Client: The target is a DUF6686 family protein from Persicobacter, possibly just one domain of it.

Its sequence is: MCQHRSLYKSDGLHIGQCRQCNKISIQYLNLMFNFSKSAYFQFTEELSALNFKDHAYRLQDQQARIVLRTADQNFSYHLTETELHDLQQACQQAKLLVEAQTLIASA

The starting nanobody is: QVQLVESGGGLVQAGGSLRLSCAASGSISSFNSMGWYRQAPGKQRELVAAIFFLGTIKYADSVKGRFTLSRDNAKNTVYLQMNSLKPEDTAVYYCNVELRDDYWGQGTQVTVSS

Here is the predicted structure of the unmutated complex.
Amino acid sequence: MCQHRSLYKSDGLHIGQCRQCNKISIQYLNLMFNFSKSAYFQFTEELSALNFKDHAYRLQDQQARIVLRTADQNFSYHLTETELHDLQQACQQAKLLVEAQTLIASA
Amino acid sequence: QVQLVESGGGLVQAGGSLRLSCAASGSISSFNSMGWYRQAPGKQRELVAAIFFLGTIKYADSVKGRFTLSRDNAKNTVYLQMNSLKPEDTAVYYCNVELRDDYWGQGTQVTVSS
Repeated sequence: MCQHRSLYKSDGLHIGQCRQCNKISIQYLNLMFNFSKSAYFQFTEELSALNFKDHAYRLQDQQARIVLRTADQNFSYHLTETELHDLQQACQQAKLLVEAQTLIASA
Repeated sequence: QVQLVESGGGLVQAGGSLRLSCAASGSISSFNSMGWYRQAPGKQRELVAAIFFLGTIKYADSVKGRFTLSRDNAKNTVYLQMNSLKPEDTAVYYCNVELRDDYWGQGTQVTVSS
């Protein structure tokens, strides 16, 4: 039975890792993203390189948003500055926990 | 199920060029990563070039400026243009797509003679 460990938990944003296969899941609102450990690290690098002020635009609600477009360009996510920041911070904190566990296991 | 078929490998002189193609037999609508790895005899498989979830393309330091990754979204095909080839580029090159699971091609041999 695969047991998940929590890497990050807040209202509407959860990041966990399957202890058996090491895959990392991000649950953000009603969306679920699943990555291998290596793909997760690359996603976190991609995400951390985004600068809100370089790409922000306003929608009908007059709130500035950045568009995160997936590589296949079939999906786009429209995040406010707070949403982008929260996602960036959560992903970085979860990455640190994964790195810490790797160091403990290899000691 | 996604099946990946590589083509374009072969024997080439140092300084030459090759273009690898990877065609998917199934539909790819979203991916965590897509690209090329290589493995020389007795060595671990290493990343050559890949496009990741948000569209960033990453190259191994040893191939930057010489190799170019590209893709045709309409055809589910990814390409690796390899220029200025060196004997140390000799390896089996594997196409890889990560969706929820990893999918790998059977590999195509690239041999660069000095």

Where does the binder sit?

Consultant: It covers a target helix carrying Gln42, Phe43 and Glu46, the strand residues Phe33 to Phe35, and a loop from Thr70 to Phe75. The binder's CDR2 lies against the helix, CDR1 meets the loop and strand, and CDR3 reaches target Lys23 and Ser36. Numbering is sequential along each chain, not an antibody scheme. The structures and the effect of every substitution are computed predictions, not measurements.

Client: What happens in the first round, with F52Y and G55Y?

Consultant: Predicted affinity falls sharply. Binder Phe52 originally rests against target Gln42, and the backbone of binder Gly55 hydrogen-bonds to target Glu46. The variant cannot be placed reliably, so its contacts are unknown. A ring replacing glycine may crowd the CDR2 turn, but this round cannot separate the substitutions.

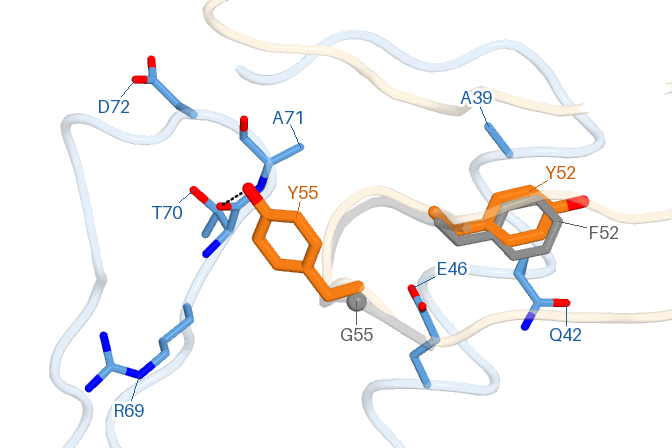
G55Y and F52Y near target Gln42, Glu46 and Arg69 to Asp72, with old side chains gray, new ones orange and target residues blue. In every panel, a dashed line is a polar contact in that particular model; only those that persist from model to model count as bonds in the text.

Client: What about S30Y with E98L?

Consultant: That pair is expected to hurt badly. Binder Ser30 has a backbone hydrogen bond to target Asp72, while binder Glu98 bonds to target Ser36. Leucine's side chain cannot hydrogen-bond, though without a dependable pose either substitution could be responsible.

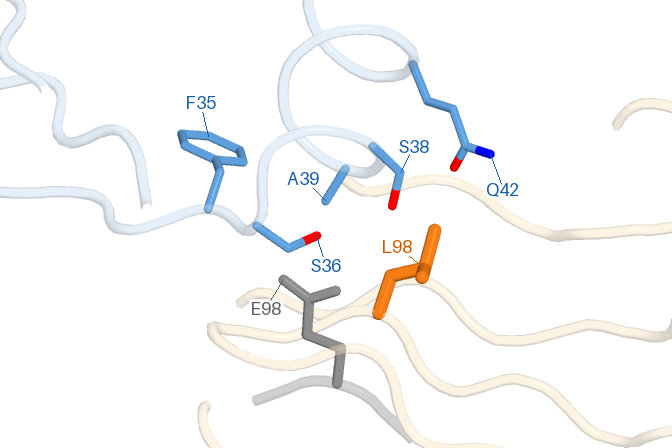
E98L beside target Phe35, Ser36 and Ala39.

Client: And F52Y paired with L99Y?

Consultant: Predicted affinity falls. Binder Tyr52 leans on target Gln42 as phenylalanine does, and binder position 99 has no lasting contact either way. Binder Asn73 and Glu98 gain packing against target Gln73 and Ser36, respectively, so the contacts don't explain the loss. The drop is milder than in the first round, which suggests G55Y does damage there.

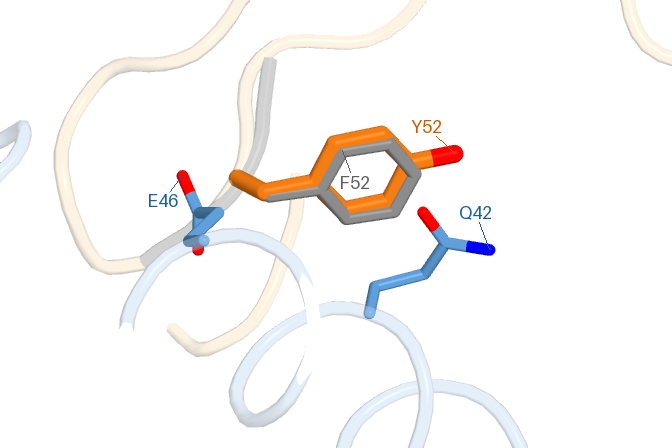
F52Y beside target Gln42 and Glu46.

Client: How does L99Y fare with R100P?

Consultant: The combination is predicted to be harmful. Binder Pro100 keeps arginine's backbone hydrogen bond to target Lys23, and binder Tyr99 again finds no steady partner. Proline's rigidity or tyrosine's bulk might alter the shape of CDR3, but the contacts show no clear cause.

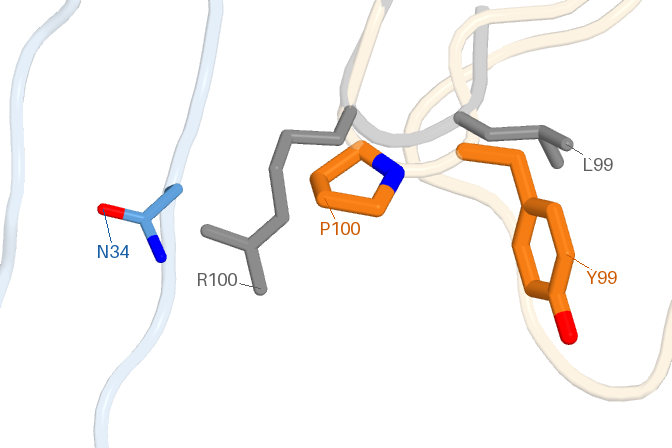
R100P and L99Y near target Asn34.

Client: What does F52I do alone?

Consultant: It is expected to hurt greatly. The binder loses the ring lying against target Gln42, and no trustworthy pose emerges. Since tyrosine preserves that contact, I infer that a flat aromatic face suits this spot better than a branched aliphatic side chain.

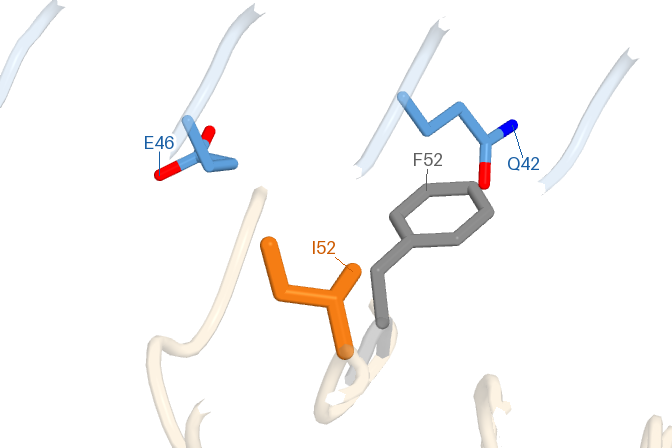
F52I next to target Gln42 and Glu46.

Client: And F52P with L99R?

Consultant: Predicted affinity drops steeply, and the binder's placement becomes uncertain. Proline removes the ring facing target Gln42 and constrains the CDR2 backbone, while arginine adds charge where binder Leu99 has no stable contact. Ring loss would fit the F52I result, though it isn't isolated here.

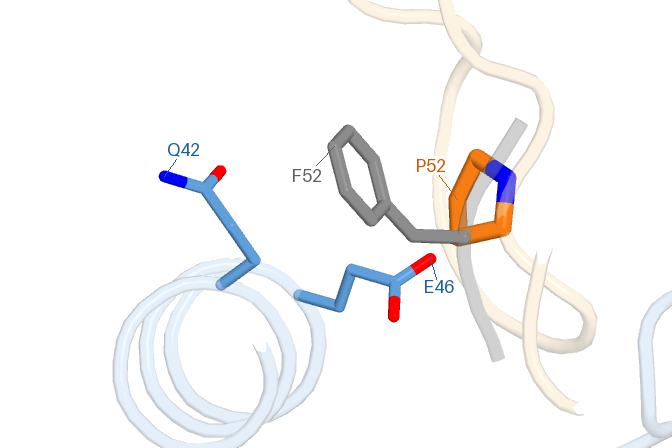
F52P laid onto the earlier design's pose, by target Gln42 and Glu46.

Client: What comes of S30F and G55F?

Consultant: Together they are predicted to be very harmful. Binder Ser30 and Gly55 use their backbones to bond with target Asp72 and Glu46, respectively, and the variant has no reliable contacts to compare. Glycine can adopt turn geometries that other residues resist, so replacing it may contribute.

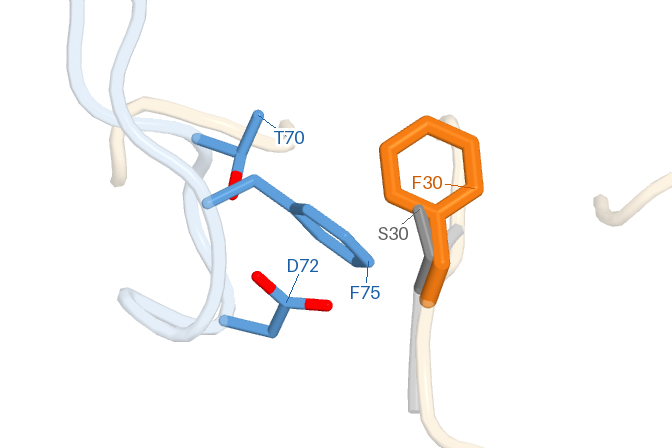
S30F laid onto the earlier design's pose, near target Thr70, Asp72 and Phe75.

Client: How about F52H with G55W?

Consultant: There is a large fall in predicted affinity, with no convincing pose. Histidine offers target Gln42 a smaller, more polar ring, and tryptophan puts great bulk into the turn that holds target Glu46. Either could unsettle CDR2.

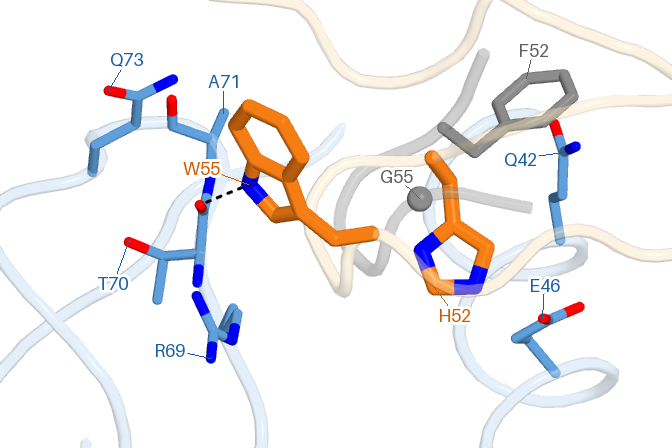
G55W and F52H among target Gln42, Glu46, Arg69 and Ala71.

Client: And F52E with F53G?

Consultant: These are expected to hurt severely. Binder Phe53 normally nestles among target Phe33, Phe35, Phe43 and Thr70, with backbone hydrogen bonds to target Glu46 and Ala71. Glycine would vacate that largely aromatic pocket, and binder Glu52 would bring negative charge near target Glu46. Both explanations are inferences, as the variant's pose is unresolved.

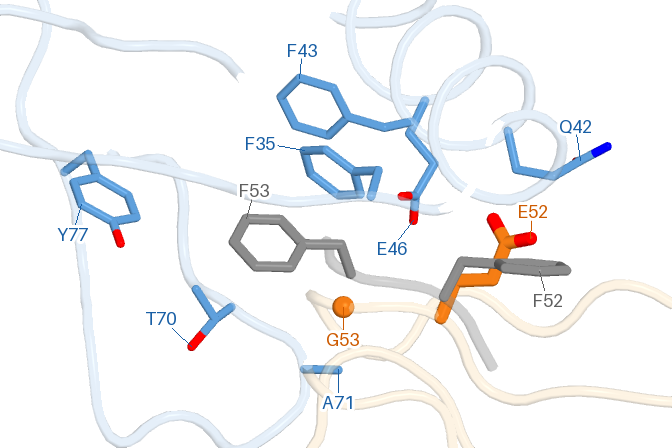
F53G and F52E laid onto the earlier design's pose, with target Phe35, Gln42, Phe43 and Glu46.

Client: What does N32S do?

Consultant: Predicted affinity falls. Binder Ser32 still touches target Phe35 but lacks asparagine's hydrogen bond to the backbone of target Asn34, probably because it is too short. Hydrogen bonds from binder Ser30, Phe53 and Glu98 also disappear, suggesting that the asparagine helps seat the wider interface.

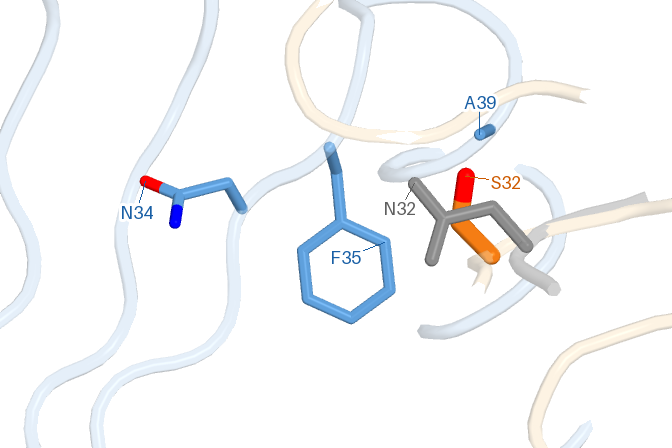
N32S beside target Asn34, Phe35 and Ala39.

Client: What about F53L and T56V?

Consultant: The pair is predicted to be highly harmful, and the complex is too uncertain to read. Leucine removes the binder's ring from the target's phenylalanine pocket. Valine resembles binder Thr56 in shape but lacks the hydroxyl that bonds to target Glu46. Either loss could matter.

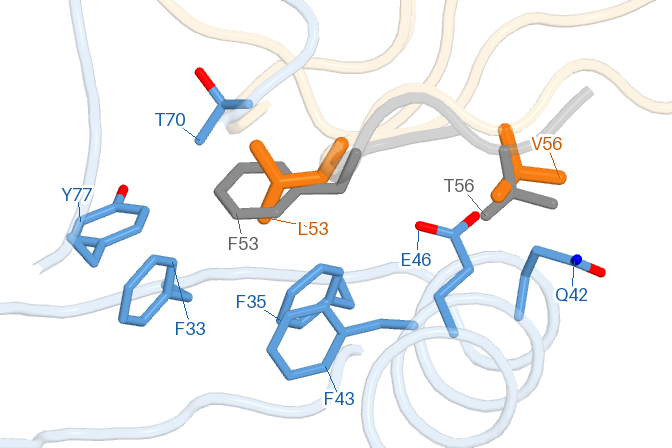
F53L and T56V with target Phe33, Phe35, Phe43 and Glu46.

Client: And S33A?

Consultant: It is predicted to be harmless, with no real gain. Neither serine nor alanine at binder position 33 steadily touches the target, so the hydroxyl seems dispensable. The starting nanobody remains the best design so far, with no substitution carried forward.

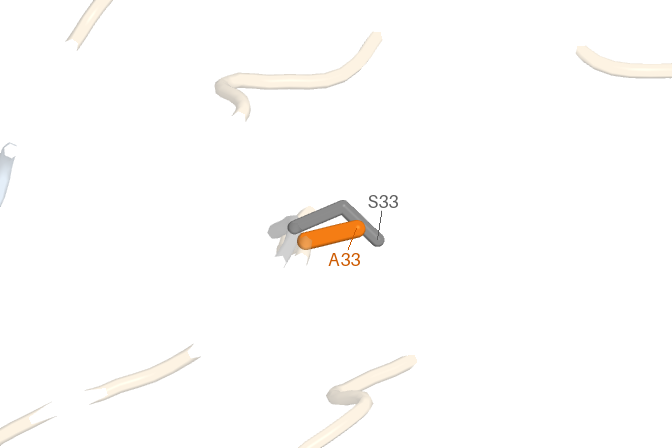
S33A, with no target residue close enough to be drawn.

Client: What happens with S30E?

Consultant: Predicted affinity rises. Binder Glu30 keeps the backbone bond to target Asp72, adds hydrogen bonds to target Thr70 and Asn74, and lies against both of them and target Phe75. Its reach and hydrogen-bonding tip apparently outweigh the nearby like charge of target Asp72. Binder Ser29 also gains hydrogen bonds to this loop, and binder Arg71 trades its bond to the backbone of target Ala71 for a salt bridge with target Asp72. S30E is carried forward into the best design so far.

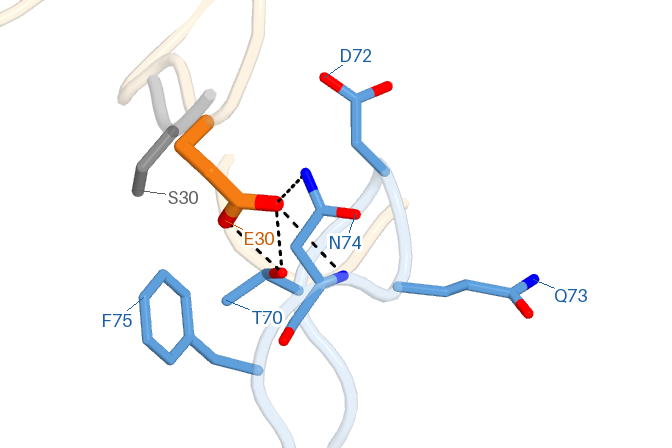
S30E against target Thr70, Asp72, Asn74 and Phe75.

Client: From that design, what do E30W and N32D do?

Consultant: Predicted affinity plunges, leaving no credible pose. Tryptophan cannot reproduce glutamate's hydrogen bonding with target Thr70 and Asn74. Aspartate lacks the amide donor that binder Asn32 probably offers to the backbone of target Asn34. Their shares of the loss are unknown.

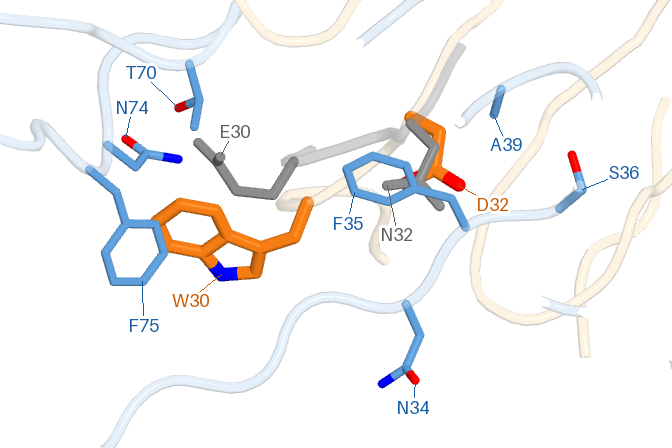
E30W and N32D laid onto the earlier design's pose, near target Asn34, Phe35, Thr70 and Asn74.

Client: And F52L with G55F?

Consultant: That is expected to hurt a great deal. Binder Phe52 contacts target Gln42 and Glu46 in the best design so far, and binder Gly55 bonds to the latter. The variant can't be positioned with confidence, echoing the other rounds that remove this ring or replace this glycine.

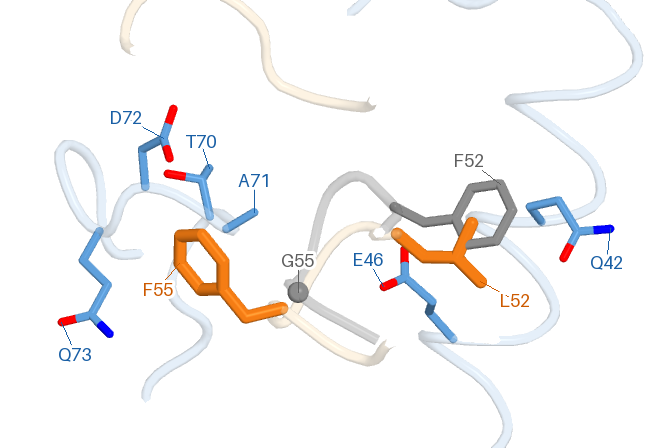
F52L and G55F laid onto the earlier design's pose, by target Gln42, Glu46 and Thr70 to Gln73.

Client: How does L54M fare?

Consultant: It is predicted to be harmful. Binder Met54 keeps leucine's contacts with target Phe43 and Glu46 and extends to target Leu47, Leu50 and Leu68. However, binder Ser29 loses hydrogen bonds to target Asp72 and Asn74, and binder Glu30 swaps its bond with target Thr70 for one with target Tyr77. The extra hydrophobic contact may come at the expense of CDR1's fit.

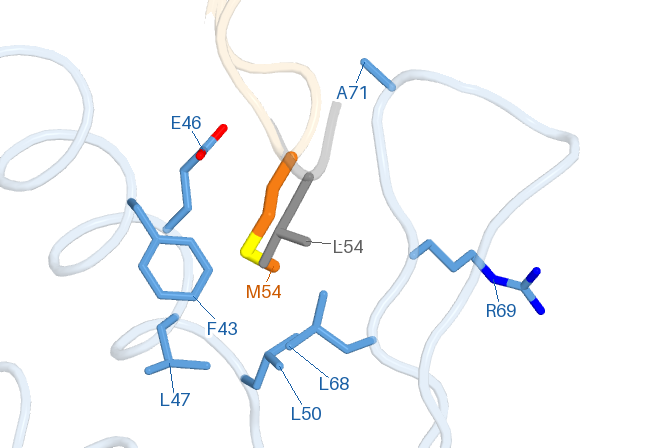
L54M among target Phe43, Glu46, Leu47, Leu50 and Leu68.

Client: What about E30L?

Consultant: Predicted affinity falls. Binder Leu30 still rests on target Thr70 and Phe75, but glutamate's hydrogen bonds are gone, as is the salt bridge from binder Arg71 to target Asp72. This loop seems to reward polar bonding beyond packing alone, and the binder keeps Glu30.

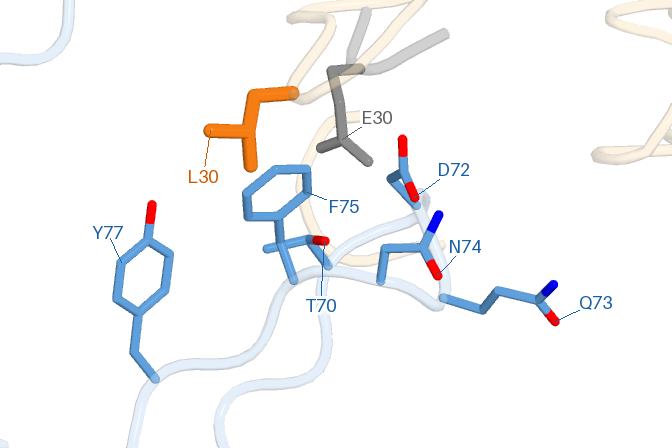
E30L beside target Thr70, Asp72, Asn74 and Phe75.

Client: And F53Y with D101N?

Consultant: This pair is expected to help, and both are carried forward. Binder Tyr53 retains the pocket contacts and the backbone bond to target Ala71, loses the one to target Glu46, and gains packing and a hydrogen bond with target Tyr77. Binder Asn101 only grazes target Lys23, where aspartate forms a salt bridge. Links from binder Ser29 to target Asp72 and binder Lys58 to target Glu45 also go. A hydroxyl finding a partner in an aromatic pocket is a plausible source of the gain, but neither substitution is tested alone.

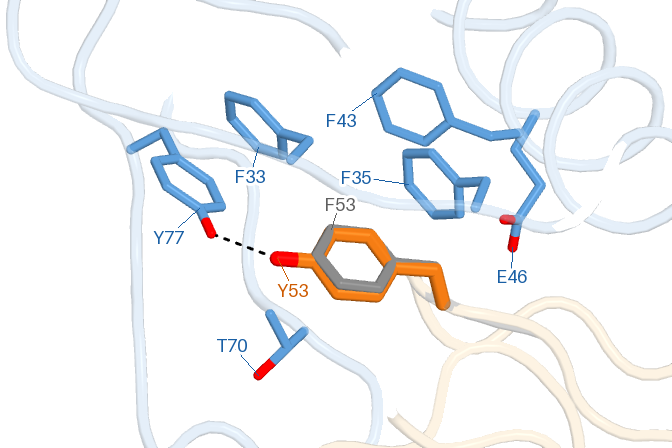
F53Y among target Phe33, Phe35, Phe43 and Tyr77.

Client: Which design is best overall?

Consultant: The one carrying S30E, F53Y and D101N. Its predicted affinity is far above the starting nanobody's, and its modelled interface is moderately confident.

Its sequence is: QVQLVESGGGLVQAGGSLRLSCAASGSISEFNSMGWYRQAPGKQRELVAAIFYLGTIKYADSVKGRFTLSRDNAKNTVYLQMNSLKPEDTAVYYCNVELRNDYWGQGTQVTVSS

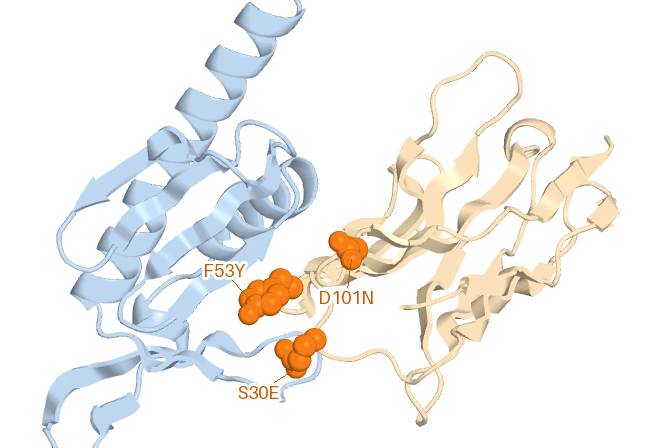
The whole final complex, with the target pale blue, the binder pale orange and side chains that differ from the start as orange spheres.

Client: So what does this target want from a binder?

Consultant: In CDR2, the predictions favor an aromatic residue at binder position 53, filling the pocket of target Phe33, Phe35 and Phe43, with tyrosine also bonding to target Tyr77. Around it they favor binder Phe52 against target Gln42, Leu54 against target Phe43, and a compact Gly55 and Thr56 turn bonding to target Glu46, although those last two are changed only alongside other positions.

In CDR1, they favor polar side chains with enough reach: binder Glu30 for target Thr70 and Asn74, and binder Asn32 for the backbone of target Asn34. The best design also has binder Arg71 and Lys75 pairing with target Asp72, and binder Glu98 bonding to target Ser36, while the salt bridge to target Lys23 appears expendable.

The predictions argue against losing the ring at binder position 52 or 53, putting bulky aromatics at 55, or trading hydrogen bonds for hydrophobic bulk at 30. As methionine at 54 suggests, touching more of the target need not raise predicted affinity.